# Nanobody substitutions at the surface of Helicobacter DsbC

A loop arginine, ringed by aromatic binder side chains in the starting model, marked the site on the target, the putative thiol:disulfide interchange protein DsbC from Helicobacter. All effects on binding described here were computed, as were the structures, and none was measured.

Target sequence: MRFFSGLFLALGLFFVGCKDDKKIDSNAFSSGKEMQQDAKDAAQNIDKKSYAGLEGVFQDTGDITANGKYLLLVFGKNNCSYCEKLKNDLKKHKDLQEELKKDFSPYYINISYEKTHNFSFSDHQSAKVMTSQLANNIYSIRVTPTLIFGEKDGKTILEIPGYVRPEEFQKILAFITEGSWKKAKDAKERMGLLRKYLN

Starting nanobody (VHH), numbered sequentially along the chain: QVQLVETGGGLVQPGGSLRLSCTASGFTNDNSFWMWVRQAPGKGLEWLSSISDFSDDGFYADSVKGRFTISRDNAKNTLYLQMNSLQPDDTAVYFCAKIVFISFLNVEVYWGQGTQVTVSS

Backbone model:
């Protein structure tokens, strides 16, 4: 009753929603409802508690941008043991924290809370997206944690579902910055190159 | 021992409906999601739908979007697929699966035995 997981991941059966053209469509989210200031303050405070002790790595999710770097979105939730393990690993690995800050623009997004995120791209487009739209409609998050790596313009490079050990995390960062993935035509091929790189 | 058991398959006329169920037992892991997959005679596996353990929103293949609805009942540890407007090319063995993420590189896939759906006059 058990298959090798690699066969299904290679066939793409589980992750059909991971497409190269995943990008915030500002027209689909143009209205962005104005929140009362008290509600905005409450949502921001709750969200920040999700990465307490990692505020030097993860940026405020109110304004999400690549800042001339690779975008990293880490999706987590409340009562997620592997999300806590990932965050605890990051707290213990200062070298990994420095690698993230050097070449990446990292954000931790807790999908247990609903807030407005303002996405800004290098092409001058911006869009307001609610947390649930981001997780369900844009990135189709199926498990937590999930790591989304994006280019400077917001196009997805990789979707990494599940917990990542510190050693694997460092290798994934190196894979992104070294650039060999750019020769692949789509997300499936990029994942294949990553799996080879991690062996 | 972990187990998935599908029920609800059978013979139905074109335009008819069926509701498949999949009951899981023996699972102790969190951090998983469910899917439905089918295999028509002489064909490969076709992914149909997925749902997480934390959202009621399903994901669908274009071939079934609007006709099939995935849902789950966490209290009963049961996955459902409501299939409407069935046509002869929906004839297949339907499998449920539960995908458990131990880590990114350690993913376990558990399959049911499958249930036959036959759409024929």
């Amino acid at each position: 009753m058990r298959f090798f997981s690699g066969l299904f991941l290679a066939l793409g059966l589980f992750f059909v929603g991971c497409k190269d053209d995943k990008k915030i469509d500002s027209n689909a989210f143009s209205s962005g409802k104005e929140m009362q200031q008290d509600a905005k303050d409450a949502a921001q405070n709750i969200d920040k508690k999700s990465y307490a002790g990692l505020e030097g790595v993860f940026q405020d999710t109110g304004d999400i941008t690549a800042n001339g770097k690779y975008l990293l979105l880490v999706f987590g939730k409340n009562n997620c043991s592997y999300c806590e393990k990932l965050k605890n690993d990051l707290k213990k690995h200062k070298d990994l924290q420095e690698e993230l800050k050097k070449d990446f623009s990292p954000y931790y997004i807790n999908i247990s809370y609903e807030k407005t995120h303002n996405f800004s791209f290098s092409d001058h487009q911006s869009a307001k997206v609610m947390t649930s739209q981001l997780a369900n409609n844009i990135y189709s998050i199926r498990v937590t944690p999930t790591l989304i790596f994006g280019e400077k313009d917001g196009k997805t490079i990789l979707e990494i579902p599940g917990y990542v050990r510190p050693e694997e995390f460092q290798k994934i960062l190196a894979f992104i910055t070294e650039g060999s993935w750019k020769k692949a035509k789509d997300a499936k091929e990029r994942m294949g190159l990553l799996r080879k790189y991690l062996n | 021992q972990v187990q998935l058991v599908e029920t609800g398959g059978g013979l139905v006329q074109p335009g008819g409906s069926l509701r498949l169920s999949c009951t899981a037992s023996g699972f102790t892991n969190d951090n998983s999601f469910w899917m439905w997959v089918r295999q028509a005679p002489g064909k490969g596996l076709e992914w149909l739908s997925s749902i997480s353990d934390f959202s009621d929103d399903g994901f669908y293949a274009d071939s079934v979007k609007g006709r099939f609805t995935i849902s789950r009942d966490n209290a009963k540890n049961t996955l459902y697929l409501q299939m409407n407007s069935l046509q002869p090319d929906d004839t297949a063995v339907y499998f449920c699966a539960k995908i458990v993420f131990i880590s990114f590189l350690n993913v376990e896939v558990y399959w049911g035995q499958g249930t036959q759906v036959t759409v024929s006059s």

Initially, binder F33, S52, F54 and F59 surrounded that arginine, target R142, while CDR3 lay along target I160 to Y163.

## 1. M35N + F59L

Binder M35 in CDR1 grazed target L13 and F14, and F59 in CDR2 rested against target S140 and R142. Predicted affinity was essentially unchanged, and the starting design remained the running best. L59 kept the same partners, whereas N35 made no lasting contact and a few contacts elsewhere disappeared. An aromatic ring at position 59 appeared dispensable in this setting.

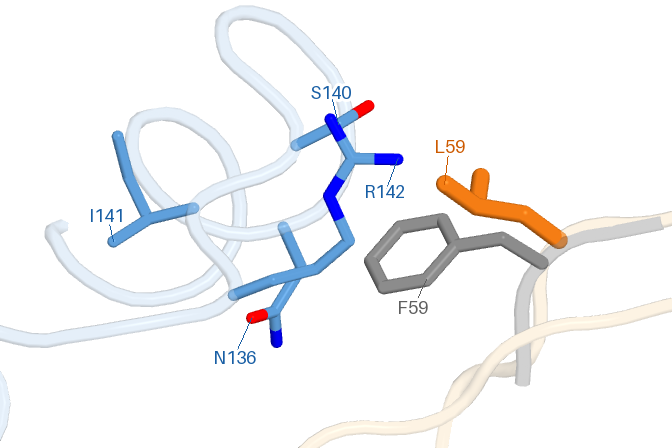
F59L beside target S140 and R142, with the old side chain gray, the new one orange and target residues blue. In every panel, a dashed line is a polar contact in that particular model; a bond that most other predictions lack is treated as absent in the text.

## 2. F104W

In CDR3, F104 touched target I160, P161, M191, L194 and R195, and shared a backbone hydrogen bond with Y163. The modelled interface improved, making this variant the running best. W104 preserved the backbone bond and lay against target I160, G162, V164, I172, L194 and L198, adding a hydrogen bond to E168. The indole probably suited this pocket because it combines a broad nonpolar face with an NH donor that phenylalanine lacks.

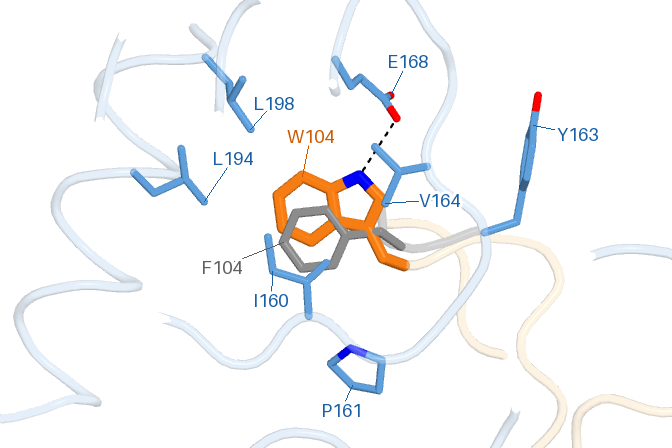
F104W among target I160, Y163, V164, E168, L194 and L198.

## 3. D30E + V109G

D30 in CDR1 lay just within reach of target K77 and N79, while V109 in CDR3 contacted target A10. The pair was predicted to impair binding and was dropped. E30 hydrogen-bonded to the backbone and side chain of target S81, but G109 had no stable contact, and binder Y110 and W111 lost target F3 and F4. Lost packing and greater flexibility at the glycine may have outweighed the new bonds, although neither substitution was tested alone.

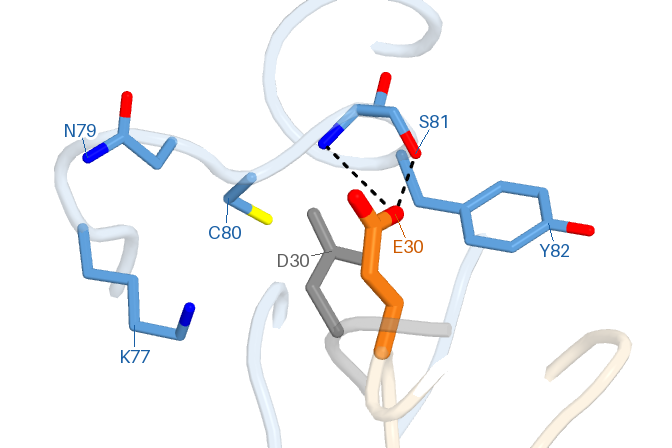
D30E near target K77, N79 and S81.

## 4. F59L + W104F

Binder F59 lay against target S140 and R142, and W104 occupied the pocket beside target E168. Predicted affinity fell sharply relative to the running best. L59 retained its partners, and F104 kept nonpolar contacts and the backbone bond but could not bond to E168. The hydrogen bond from binder D57 to target N136 also disappeared. Variants 1 and 2 suggested that losing the tryptophan was the main cost.

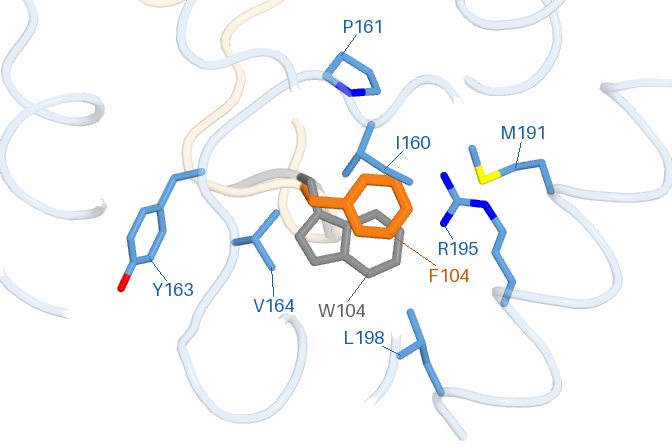
W104F with target I160, P161, Y163, M191 and L198.

## 5. W104I

This substitution replaced the CDR3 indole that spanned target I160, V164 and L198 and bonded to E168. The variant was expected to be a much weaker binder, and no reliable bound arrangement emerged. Hydrophobicity alone seemed insufficient, perhaps because isoleucine offers neither the reach of tryptophan nor its side-chain donor.

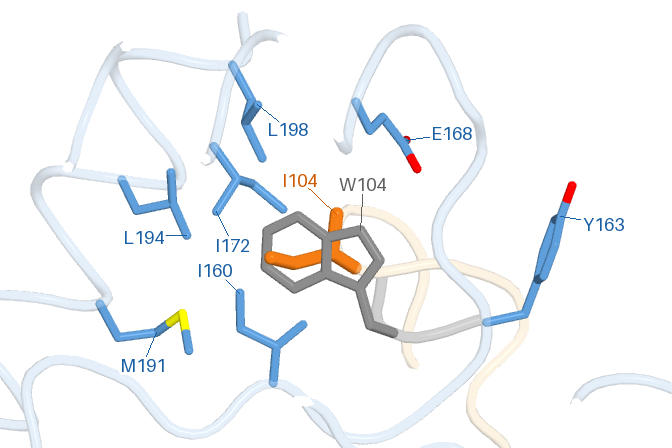
W104I with target I160, E168, I172 and L194.

## 6. S52W

The small S52 in CDR2 sat against target R142. With tryptophan there, the design underperformed badly in silico and could not be placed on the target with confidence. The bulky ring probably found too little room among the binder residues already surrounding the arginine.

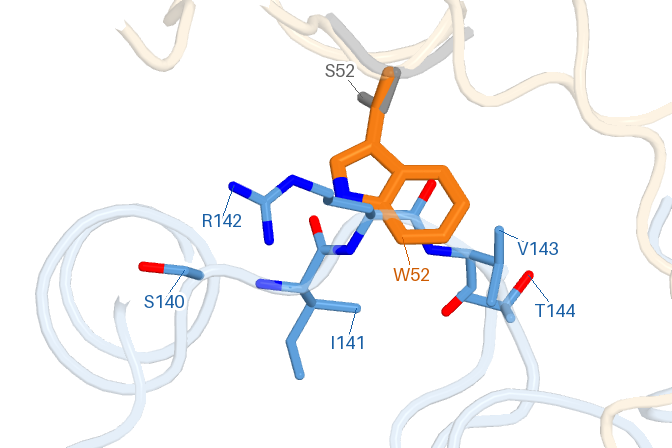
S52W laid onto the earlier design's pose, near target S140, R142 and T144.

## 7. N29F

N29 in CDR1 had no persistent contact with the target. Predicted affinity rose, and F29 joined W104 in the running best. The phenylalanine had no regular target partner either, so the contacts did not explain the gain; an effect on loop shape was one possibility.

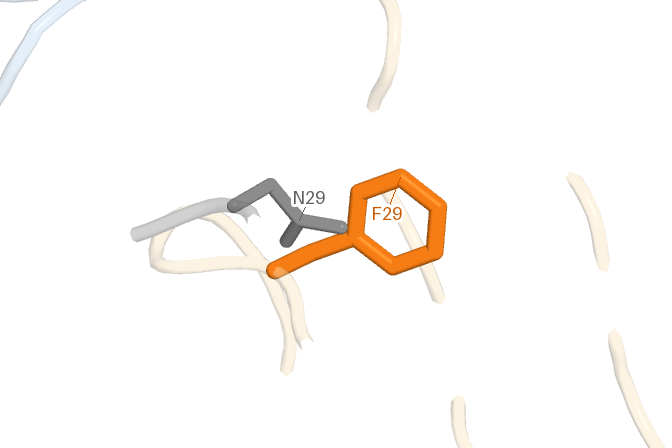
N29F, with no target residue close enough to be drawn.

## 8. F33L + W104F

F33 in CDR1 touched target F14 and R142, while binder W104 held its pocket and its bond to target E168. Together, the substitutions were predicted to impair binding severely. The binding mode became uncertain, leaving no new contacts to interpret. Removal of the indole probably contributed, and the separate effect of F33L remained unknown.

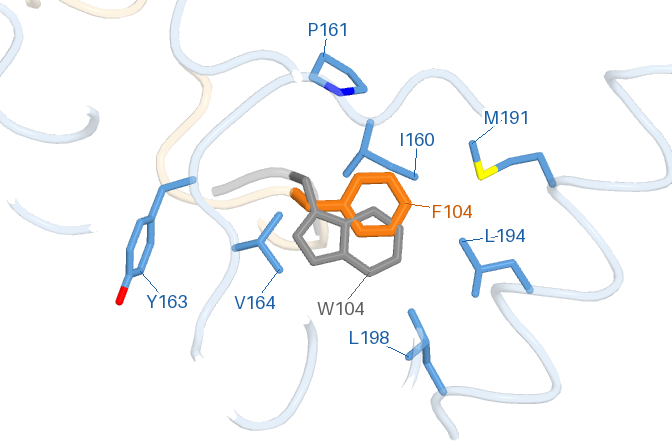
W104F near target I160, Y163, M191 and L194.

## 9. F54L

F54 in CDR2 nestled among target K77, I111 and the loop from I141 to T144. The modelled interface deteriorated markedly. L54 reached the same residues, although binder D30 lost the hydrogen bonds to target S81 that it made in the running best. A smaller, branched side chain may have filled this patch less completely than the flat ring, even with the same neighbours.

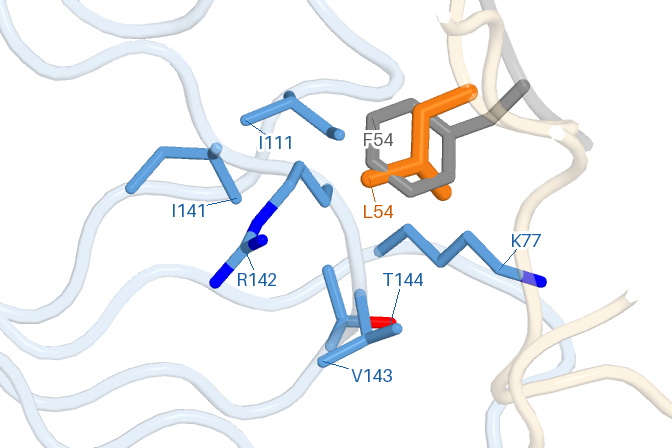
F54L among target K77, I111 and I141 to T144.

## 10. S32D + S50D

S32 in CDR1 only brushed target R142 and V143, and S50 in CDR2 rested against R142. This variant outperformed the running best in silico, and both substitutions were carried forward. D50 formed a salt bridge with R142, while D32 stayed peripheral. Elsewhere, binder D53 gained a salt bridge to target K77, and binder F33 lost target F14. Charge pairing with the arginine was a plausible explanation, but the two aspartates were not assessed separately.

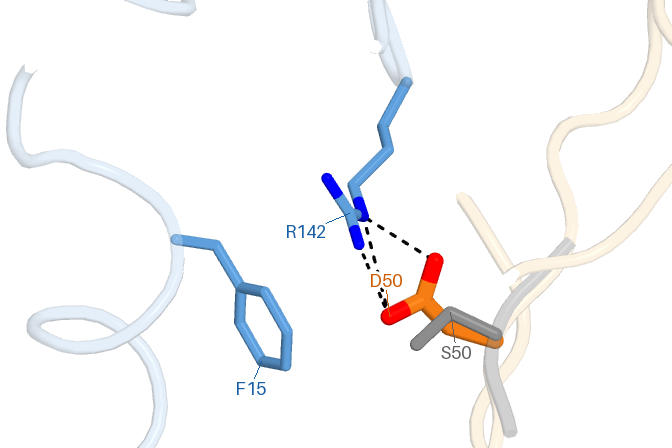
S50D beside target F15 and R142.

## 11. D50Y + W104F

Binder D50 paired with target R142, and binder W104 donated a hydrogen bond to target E168 from within its pocket. A steep fall in predicted affinity followed, with no dependable model of the complex. Neither replacement could reproduce the original side chain's polar interaction, and tyrosine may also have crowded the arginine, so both could have contributed.

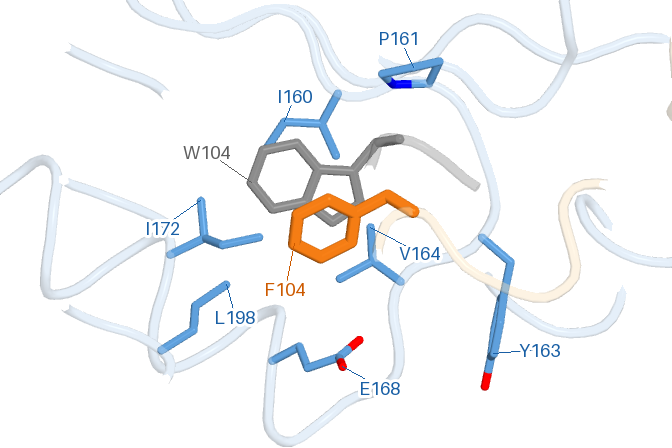
W104F with target I160, Y163, E168 and I172.

## 12. D50V + Y110L

D50 supplied the salt bridge to target R142, whereas Y110 in CDR3 by now had no consistent target partner. A far weaker binder was expected, and its position on the target was unresolved. Exchanging the carboxylate for a nonpolar group seemed the likelier cause, though Y110L might have disturbed CDR3.

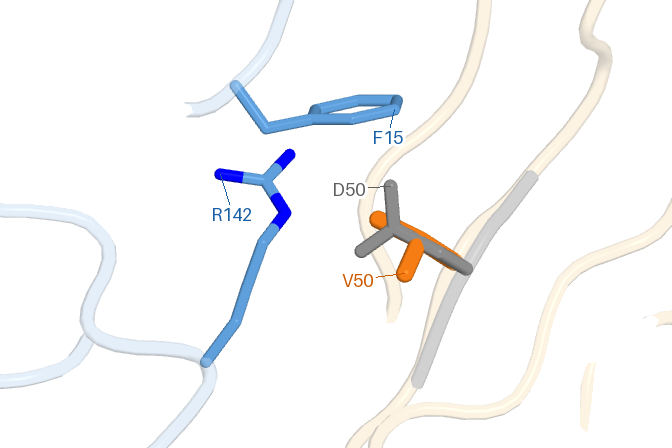
D50V laid onto the earlier design's pose, beside target F15 and R142.

## 13. F54E

In the running best, the F54 ring contacted target K77, I111, I141, R142 and V143. Glutamate was predicted to impair binding greatly. E54 retained only K77, and binder S52 lost target R142, although binder F33 gained target V143. Despite the basic residues nearby, this position apparently needed nonpolar bulk against the isoleucines and valine.

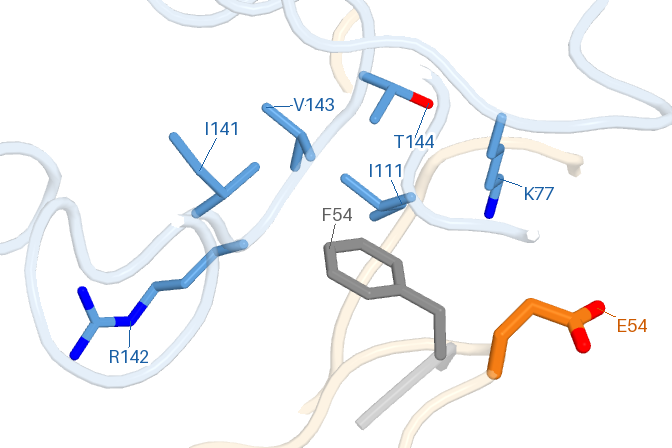
F54E with target K77, I111, I141, R142 and V143.

## 14. N106D

N106 in CDR3 did not steadily engage the target. Predicted affinity stayed about level, and the running best was retained. D106 likewise found no partner, which probably left the added charge with little influence.

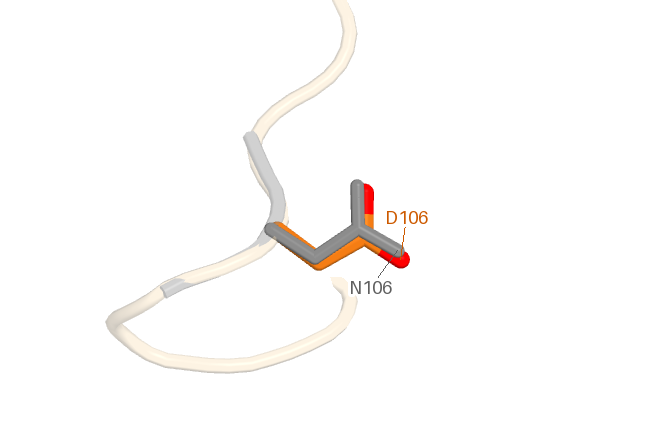
N106D, with no target residue near enough to show.

## 15. F59Y

Binder F59 leaned on target S140 and R142. The tyrosine variant performed comparably in silico and was not adopted. Y59 kept both contacts and added a hydrogen bond to the backbone of target N136, while the binder shifted position. That shift, or the cost of stripping water from the hydroxyl, may have offset the new bond.

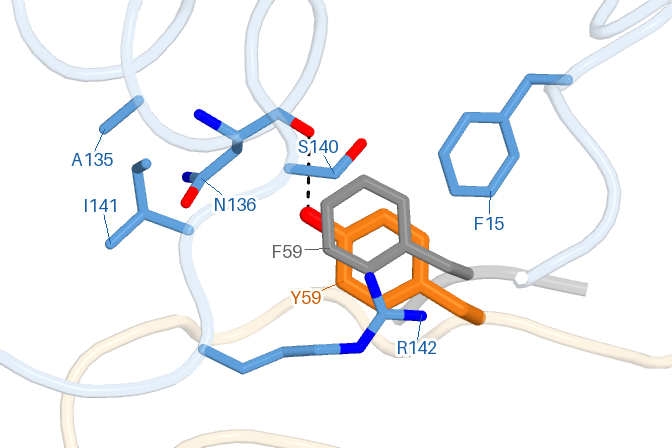
F59Y near target N136, S140 and R142.

## The overall best and what the target favors

The overall best was variant 10, carrying N29F + S32D + S50D + F104W. It was expected to be a far stronger binder than the starting design, and its interface was predicted with confidence.

Final sequence: QVQLVETGGGLVQPGGSLRLSCTASGFTFDNDFWMWVRQAPGKGLEWLSDISDFSDDGFYADSVKGRFTISRDNAKNTLYLQMNSLQPDDTAVYFCAKIVFISWLNVEVYWGQGTQVTVSS

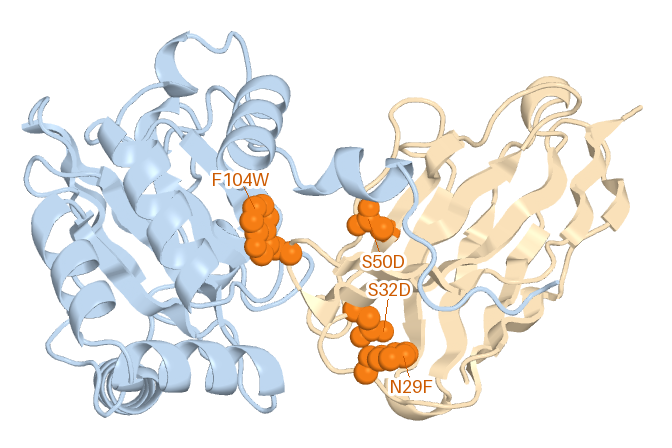
The whole final complex, with the target pale blue, the binder pale orange and side chains that differ from the start as orange spheres.

The predictions favored two aromatic anchors on the binder. Tryptophan at 104 combined nonpolar packing with a hydrogen bond to target E168 and a backbone bond to target Y163, while phenylalanine at 54 covered the patch around target I111, I141 and V143. Around target R142, they favored a small residue at 52 and aspartate at 50, introduced together with aspartate at 32. Phenylalanine was preferred at 29 without an evident contact, and positions 59 and 106 tolerated the replacements tried.

The models argued against smaller side chains at 104, leucine or glutamate at 54, and bulk at 52. Less directly, paired substitutions argued against removing the charge at 50. Extra hydrogen bonds did not reliably raise predicted affinity, and the favored designs added polar interactions while keeping aromatic packing at both anchors.